# Fitting a nanobody to the bacterial ribonuclease P protein

The protein component of bacterial ribonuclease P poses a problem of mixed chemistry. At the site examined here, arginines and histidines lie among leucines and phenylalanines, so a binder must accommodate charged groups and nonpolar surface side by side. All structures and outcomes below come from calculation, not experiment.

Target: MTGSRIPPDEARGGNCERLLPGERLRRRADYLRCYRTGRRRHGAFAILYFVPNQLGHPRIGITASRKVGKAVARQKLKRRIREIYRRWKDRGKLPALDLVIHLKPEARGADFQAFQAELLHLFSGLLHRRERAG

Starting nanobody: QVKLQESGGGLVQPGGSLRLSCASSVPIFRFYSFGWYRQAPGKQRELVAGITSDGSTNYADSVKGRFTISRDDAKNTVFLQMNSLTTEDTAVYYCNAYRYSGGRAYDYWGQGTQVTVSS

Co-folded model of the target and the binder:
Amino acid sequence: MTGSRIPPDEARGGNCERLLPGERLRRRADYLRCYRTGRRRHGAFAILYFVPNQLGHPRIGITASRKVGKAVARQKLKRRIREIYRRWKDRGKLPALDLVIHLKPEARGADFQAFQAELLHLFSGLLHRRERAG
Amino acid sequence: QVKLQESGGGLVQPGGSLRLSCASSVPIFRFYSFGWYRQAPGKQRELVAGITSDGSTNYADSVKGRFTISRDDAKNTVFLQMNSLTTEDTAVYYCNAYRYSGGRAYDYWGQGTQVTVSS
């Protein structure tokens, strides 16, 4: 009776988790590299940590302290952030960065529209402008 | 010395308009993205409007359709046109300049300008 039951893999098809596998930071060492050697930009609700990578494309990871809320609330916020990033129209212009989005305690109970507007603006600050406009 | 200087704030009646200016001495102005932020008493600072170096804009929902951010790269100036003002728009407004290039980040803030909307 204990045959294969693997429903979690099938549940990963949700919209907020539709980043391609190569677009996600997974390894703890990659998160730590962003924290230790990366640049950062502070927002009211999140801190972005970011560092160039050698992959030719960006990757993102999302962390939240326990001060942000209980596990369910933290997962809900992380899901919303993935959705914001995935739907961001200029995502394809992001340079090859490893980017950690670290949720501050102030993200607990934050107005979602204010949080989204700030996050998109913070992301947009990472876009390159070329010296020679094509 | 990089300097951002906001101007154009003041007292205005509800329904009125103001235009804020942010004069900037950042090197290579055209490569910076800019944001207008505001902070009302007892509230967190929030983004109002942002503009990228290539001219793309985004707005907080609370100001969409009423506020317009723009930039004049020849004059090294960023503007915020604020129309249909309400008392909820009363705050100190700050200009922010940001650039990320060559693994380095440049992040500058002005000292702010007061906007007061009251009858």
């Amino acid at each position: 009776m204990t045959g294969s039951r693997i429903p979690p893999d099938e549940a990963r098809g949700g919209n907020c988790e539709r980043l391609l596998p190569g677009e996600r930071l997974r390894r703890r060492a990659d998160y730590l590299r962003c924290y230790r050697t990366g640049r950062r930009r502070h927002g009211a609700f999140a801190i972005l940590y970011f560092v160039p990578n050698q992959l030719g494309h960006p990757r993102i990871g999302i962390t939240a302290s326990r001060k942000v809320g209980k596990a369910v609330a933290r997962q809900k916020l992380k899901r919303r952030i993935r959705e914001i990033y995935r739907r961001w129209k200029d995502r394809g212009k992001l340079p090859a960065l490893d980017l950690v989005i670290h949720l501050k305690p102030e993200a607990r109970g934050a107005d979602f529209q204010a949080f989204q507007a700030e996050l998109l603006h913070l992301f947009s600050g990472l876009l390159h402008r070329r010296e020679r406009a094509g | 010395q990089v300097k951002l200087q906001e101007s154009g704030g003041g007292l205005v009646q509800p329904g009125g308009s103001l235009r804020l200016s942010c004069a900037s001495s950042v090197p290579i102005f055209r490569f910076y993205s800019f944001g207008w932020y505001r902070q009302a008493p007892g509230k967190q600072r929030e983004l109002v409007a942002g503009i990228t170096s290539d001219g793309s804009t985004n707005y907080a929902d609370s100001v969409k359709g009423r506020f317009t951010i723009s930039r004049d790269d020849a004059k090294n100036t960023v503007f915020l046109q604020m129309n249909s003002l309400t008392t909820e728009d009363t705050a100190v407004y700050y200009c922010n300049a940001y650039r990320y290039s060559g693994g380095r980040a440049y992040d500058y803030w002005g000292q702010g300008t007061q906007v007061t909307v009251s009858s």

Numbering is sequential along each chain and follows no antibody scheme. Mutations are always in the nanobody, and each trial is compared with the parent, the best design up to that point.

## 1. S53R and A105P

S53 in CDR2 lies against target R129 and shares a backbone hydrogen bond with it, while A105 in CDR3 grazes target R39. Replacing them with arginine and proline is predicted to destabilize the complex greatly. No reliable binding geometry emerges. Repulsion between R53 and target R129 is a plausible cause.

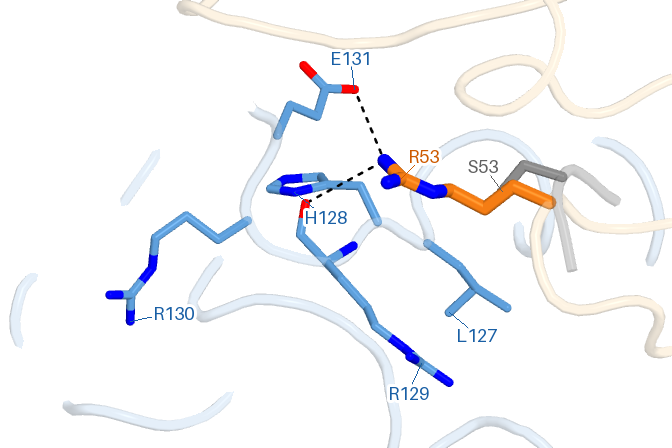
S53R beside target H128, R129 and E131, with the old side chain gray, the new one orange and target residues blue. Each close-up shows one of several predicted models, with close polar atoms joined by dashes; the text counts only contacts that most of the models share.

## 2. F31N and N96Q

F31 in CDR1 rests on target R129 and E131, and N96 in CDR3 hydrogen-bonds to target R41. The variant falls far behind in the prediction and cannot be placed with confidence. Losing the ring could matter, as could lengthening the amide.

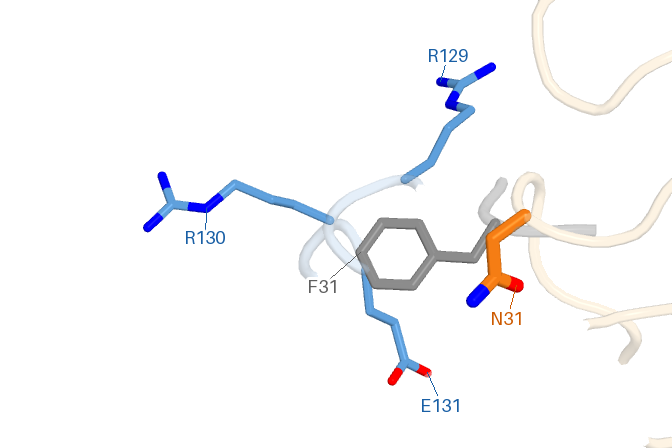
F31N with target R129, R130 and E131.

## 3. G50S, N96E and Y100E

G50 in CDR2 brushes target H121, N96 bonds to target R41, and Y100 in CDR3 covers target F50 and L126. The modelled interface deteriorates, and the orientation becomes uncertain. A carboxylate at 100 probably suits those nonpolar partners poorly.

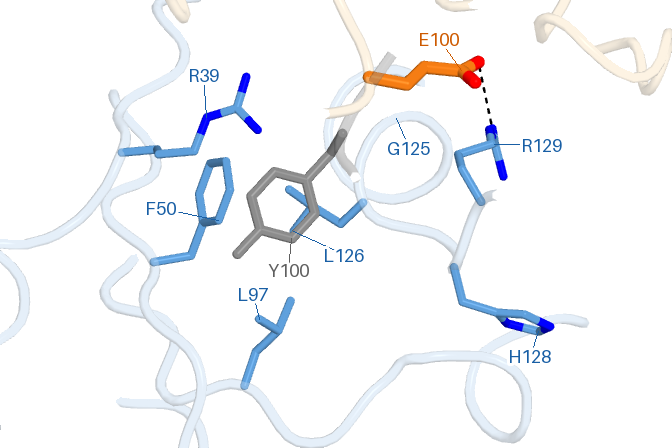
Y100E near target F50, L97 and L126.

## 4. Y100K and G103D

These mutations replace the ring over target F50 and L126 and a CDR3 glycine with a backbone hydrogen bond to target R39. The pair comes out far behind in the prediction, without a dependable pose. Charge at 100 is again suspect, although losing glycine's flexibility may also hurt.

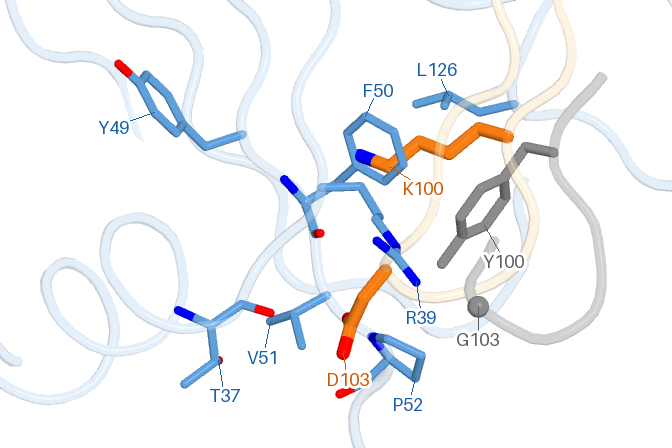
Y100K and G103D laid onto the parent's pose, near target R39, F50 and L126.

## 5. Y98F and A105P

Y98 in CDR3 sits against target R41 and G125, and A105 only skims target R39. The modelled interface improves, and this variant becomes the parent. F98 adds target L126, P105 packs against target R39 and F50, and Y100 reaches target P95. Added nonpolar contact apparently outweighs losing the G103 hydrogen bond and a salt bridge from binder R30 to target E131. The proline's presence here also points toward S53R as the liability in trial 1.

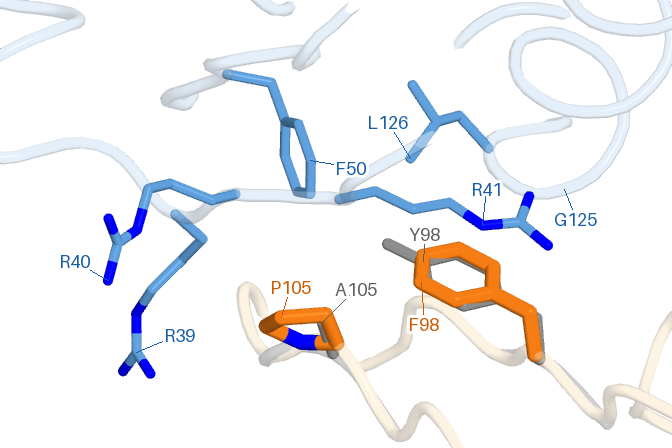
Y98F and A105P with target R39, R41, F50, G125 and L126.

## 6. S53E, R99S and Y100F

In this parent, S53 and CDR3's R99 have no lasting partner, whereas Y100 lies on target F50, P95, L97 and L126. The mutations are predicted to destabilize the complex substantially. E53 meets target R129 and S99 hydrogen-bonds to it, but F100 loses target P95. These modest changes do not explain so large a decline.

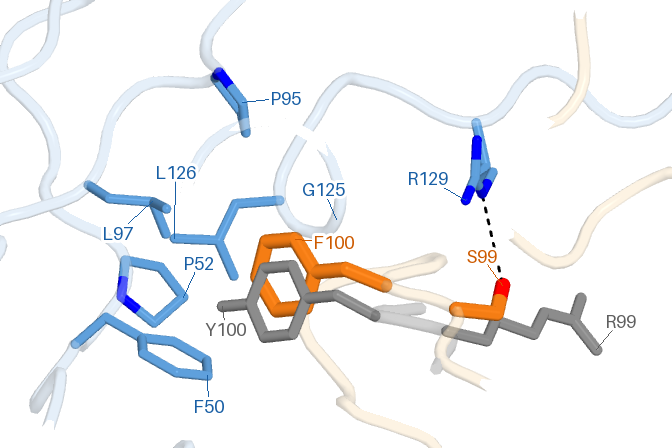
Y100F and R99S near target F50, P95, L97, L126 and R129.

## 7. R30S, F31H and S101E

R30 in CDR1 and S101 in CDR3 make no persistent contact, and F31 leans on target E131. The variant comes out ahead in the prediction and is carried forward. H31 and E101 both rest against target R129, S30 stays free, and Y100 leaves target P95. Less positive charge may suit this arginine-rich surface, though the contributions cannot be separated.

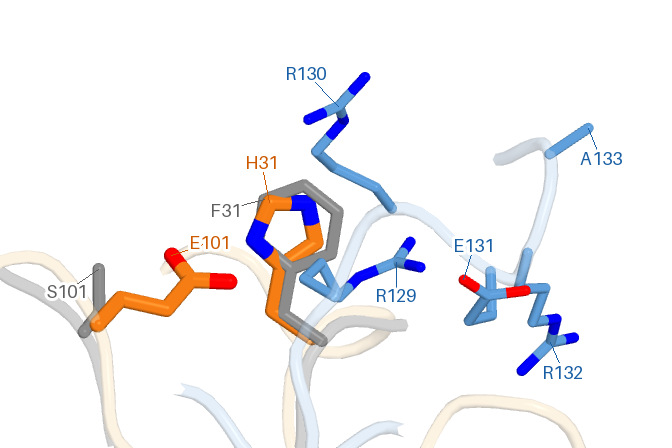
F31H and S101E beside target R129, E131 and R132.

## 8. S30R, T52S and E101V

S30 is unengaged, T52 in CDR2 grazes target S124, and E101 lies on target R129. The modelled interface deteriorates. R30 makes only glancing contact with target R129 and E131, S52 still grazes its partner, and V101 touches nothing consistently. Y100 regains target P95, but binder D54 nears the like-charged target D90. Undoing the previous charge changes may contribute to the loss.

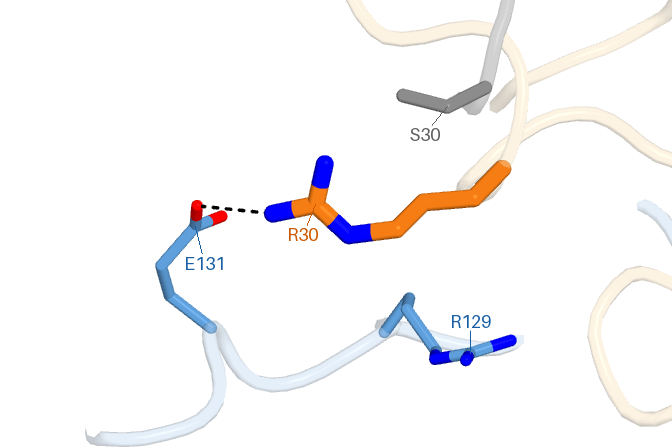
S30R with target R129 and E131.

## 9. S53V, F98R and E101L

S53 skims target R129, E101 packs against it, and F98 contacts target R41, G125 and L126. A large destabilization of the complex is predicted, with no trustworthy placement. R98 is a likely cause, since it would bring positive charge to target R41.

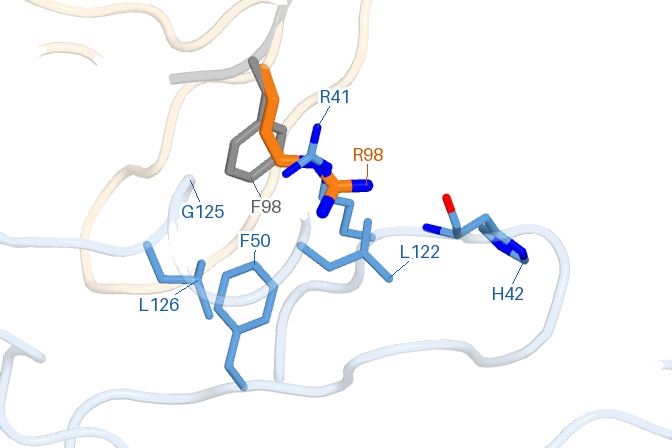
F98R laid onto the parent's pose, near target R41, G125 and L126.

## 10. S30Q, S53W and N96Q

S30 has no regular partner, S53 brushes target R129, and N96 bonds to target R41. The variant ends far behind in the prediction, its pose unresolved. Both designs containing N96Q have fared poorly, suggesting that amide length matters, but tryptophan's bulk is another candidate.

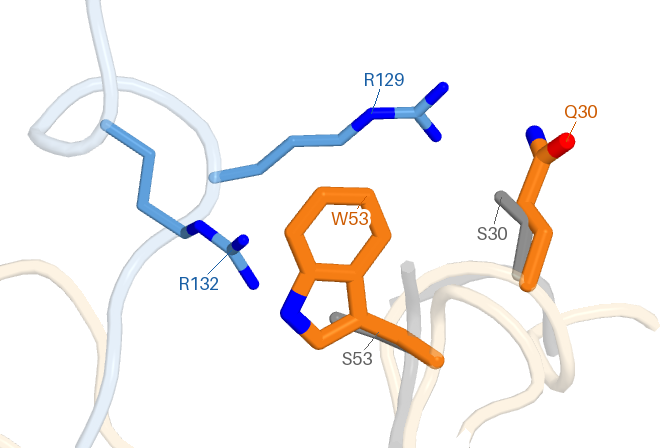
S53W and S30Q near target R129 and R132.

## 11. S33Y, F98Y and P105R

S33 in CDR1 lightly touches target G125, F98 lies on target R41, G125 and L126, and P105 meets target R39 and F50. The modelled interface deteriorates sharply, leaving no credible arrangement. Beyond undoing both substitutions of trial 5, the mutations may crowd target G125 and set an arginine against target R39.

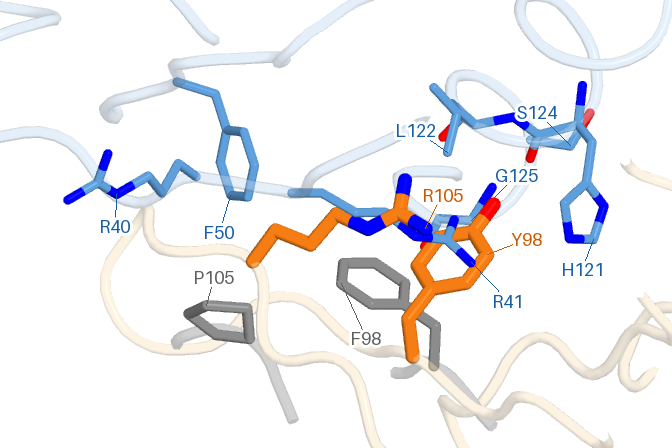
P105R and F98Y laid onto the parent's pose, near target R40, R41, F50 and G125.

## 12. S30L, D54K and Y59P

S30 is free, while in CDR2 D54 grazes target K93 and Y59 grazes target A117. The combination is predicted to destabilize the complex severely and yields no convincing pose. K54 could repel the target lysine, and proline could distort the backbone beside binder N58.

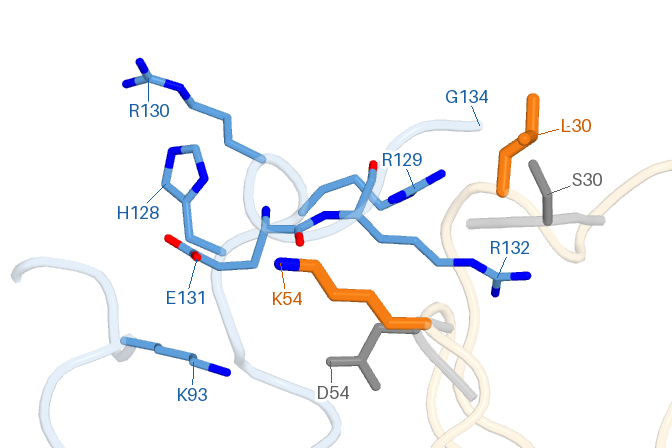
D54K and S30L laid onto the parent's pose, near target K93, R129 and E131.

## 13. S30T and I51V

S30 lacks a stable contact, and I51 in CDR2 only brushes target H121. The variant comes out far behind in the prediction. T30 remains free and V51 still brushes the histidine, so the contacts offer no explanation.

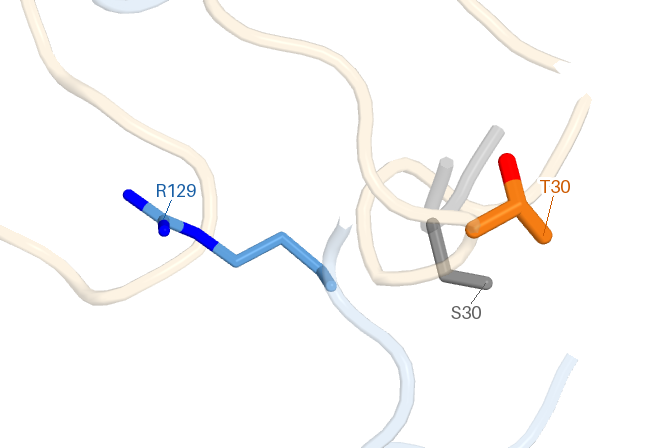
S30T with target R129.

## 14. S53I and E101D

S53 has slight contact with target R129, and E101 packs against the same residue. The mutations are predicted to stabilize the complex, and both enter the parent. I53 rests on target H128 and R129, while D101 keeps its charge but has no steady partner. The added packing probably helps. Valine and tryptophan at 53 appeared in poor variants, so either the fit is specific or their accompanying mutations were responsible.

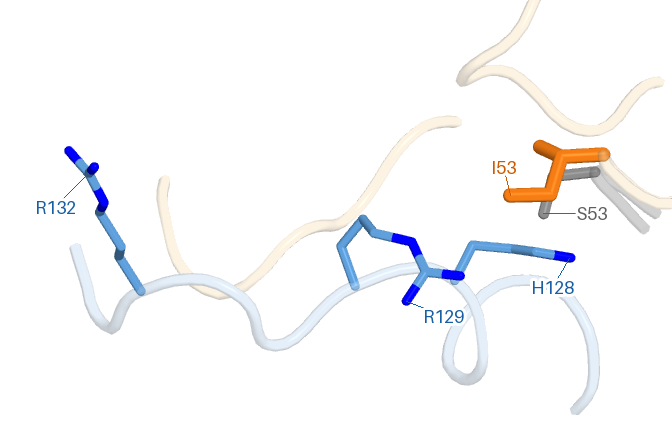
S53I beside target H128, R129 and R132.

## 15. F34V, D101Y and G102T

F34 in CDR1 skims target H121, and neither D101 nor G102 in CDR3 holds a contact. The modelled interface deteriorates markedly. V34 still skims the histidine, Y101 grazes target E131, and T102 stays free. Meanwhile P105 loses target F50 and binder R104 approaches target R39, which suggests an unfavorable adjustment of CDR3.

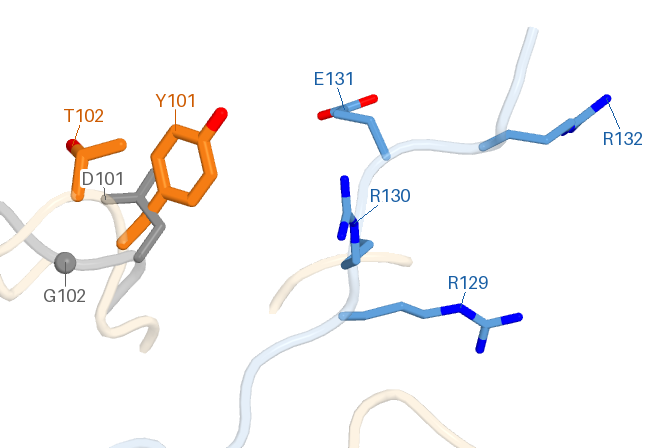
D101Y and G102T near target R129, E131 and R132.

## 16. N58T and F98Q

N58 in CDR2 hydrogen-bonds to the backbone of target A117, and F98 sits on target R41, G125 and L126. The prediction puts this variant far behind. The nanobody shifts, with T58 lying on target A117 and H121 and Q98 bonding to the backbone of target H42. N96 loses its hydrogen bond, Y100 leaves target F50 and L97, and binder E46 nears the like-charged target D111. The new contacts seem a poor exchange for those lost.

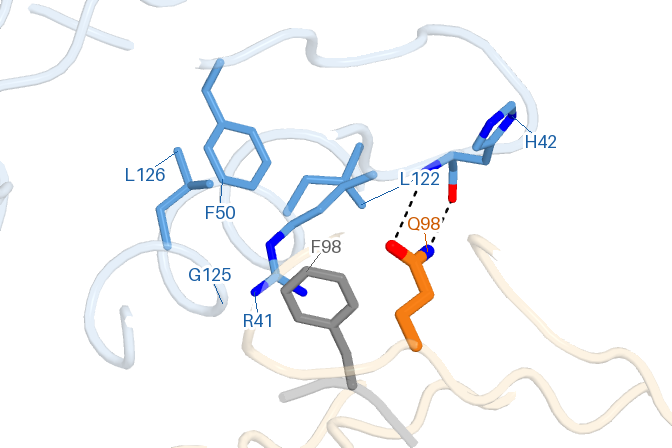
F98Q with target R41, H42, G125 and L126.

## 17. S33Y and G35K

These small CDR1 residues lightly touch target G125 and H121, respectively. Enlarging both is predicted to destabilize the complex heavily, and no pose can be trusted. There is probably little room against this target helix, consistent with the S33Y variant of trial 11.

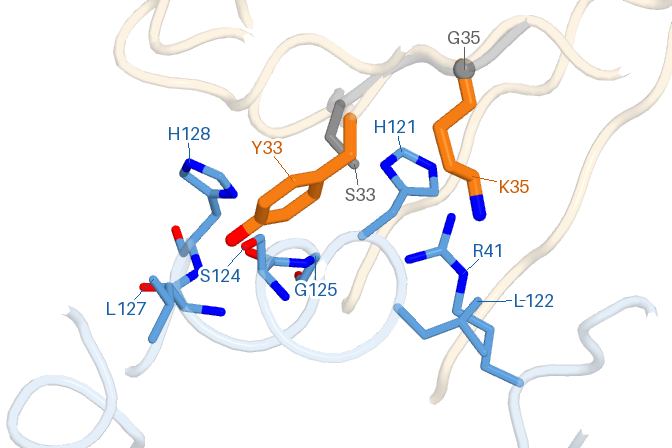
S33Y and G35K laid onto the parent's pose, near target H121, S124 and G125.

## 18. T52H, F98D and D107W

T52 brushes target S124, F98 contacts target R41, G125 and L126, and D107 in CDR3 skims target R41 and H42. The modelled interface deteriorates greatly. H52 packs along the target helix and bonds to the backbone of target H121, D98 forms a salt bridge with target R41, and W107 covers target H42 and G43. However, the nanobody moves, breaking the N58 and N96 hydrogen bonds, separating Y100 from target L97 and bringing binder E46 near target D111. The local gains apparently cost the overall fit.

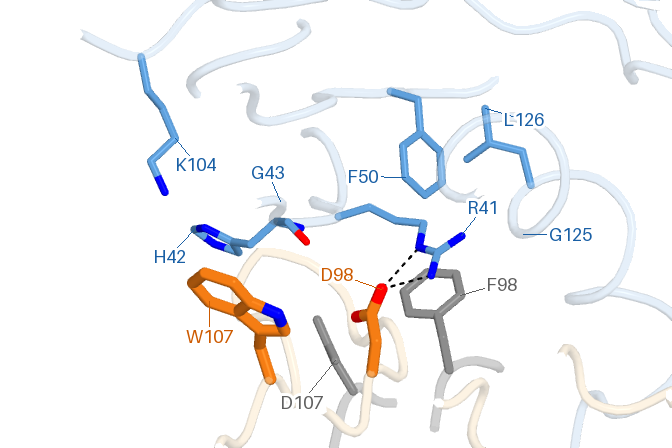
F98D and D107W near target R41, H42, G43 and L126.

## What the target asks of a binder

The best design comes from trial 14 and carries R30S, F31H, S53I, Y98F, S101D and A105P. It finishes far ahead of the start in the prediction, with a confidently modelled interface.

Final nanobody: QVKLQESGGGLVQPGGSLRLSCASSVPIFSHYSFGWYRQAPGKQRELVAGITIDGSTNYADSVKGRFTISRDDAKNTVFLQMNSLTTEDTAVYYCNAFRYDGGRPYDYWGQGTQVTVSS

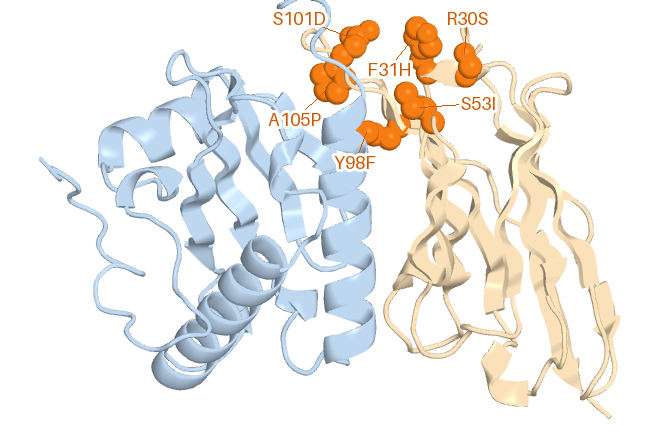
The final complex, with the target pale blue, the nanobody pale orange and side chains that differ from the start as orange spheres.

The predictions favor a CDR3 that presents rings to the target's nonpolar patch and adjoining arginines: F98 on target R41, G125 and L126, Y100 on target F50, L97 and L126, and P105 on target R39 and F50. In CDR2, they favor isoleucine at 53 against target H128 and R129. Two asparagines supply hydrogen bonds, N96 to target R41 and N58 to the backbone of target A117.

The unmutated framework completes the modelled interface. Y37 hydrogen-bonds to target E118, L47 lies on target A117, E118 and H121, Q44 meets target F45 and E106, and D61 meets target Q113.

Because mutations were always combined, individual preferences remain inferences. The predictions disfavor charge at 98 or 100, bulk at 33 or 35, replacement of either asparagine, and new positive charge facing the target's basic residues. An extra hydrogen bond or salt bridge appears to be worth little if it displaces the aromatic packing.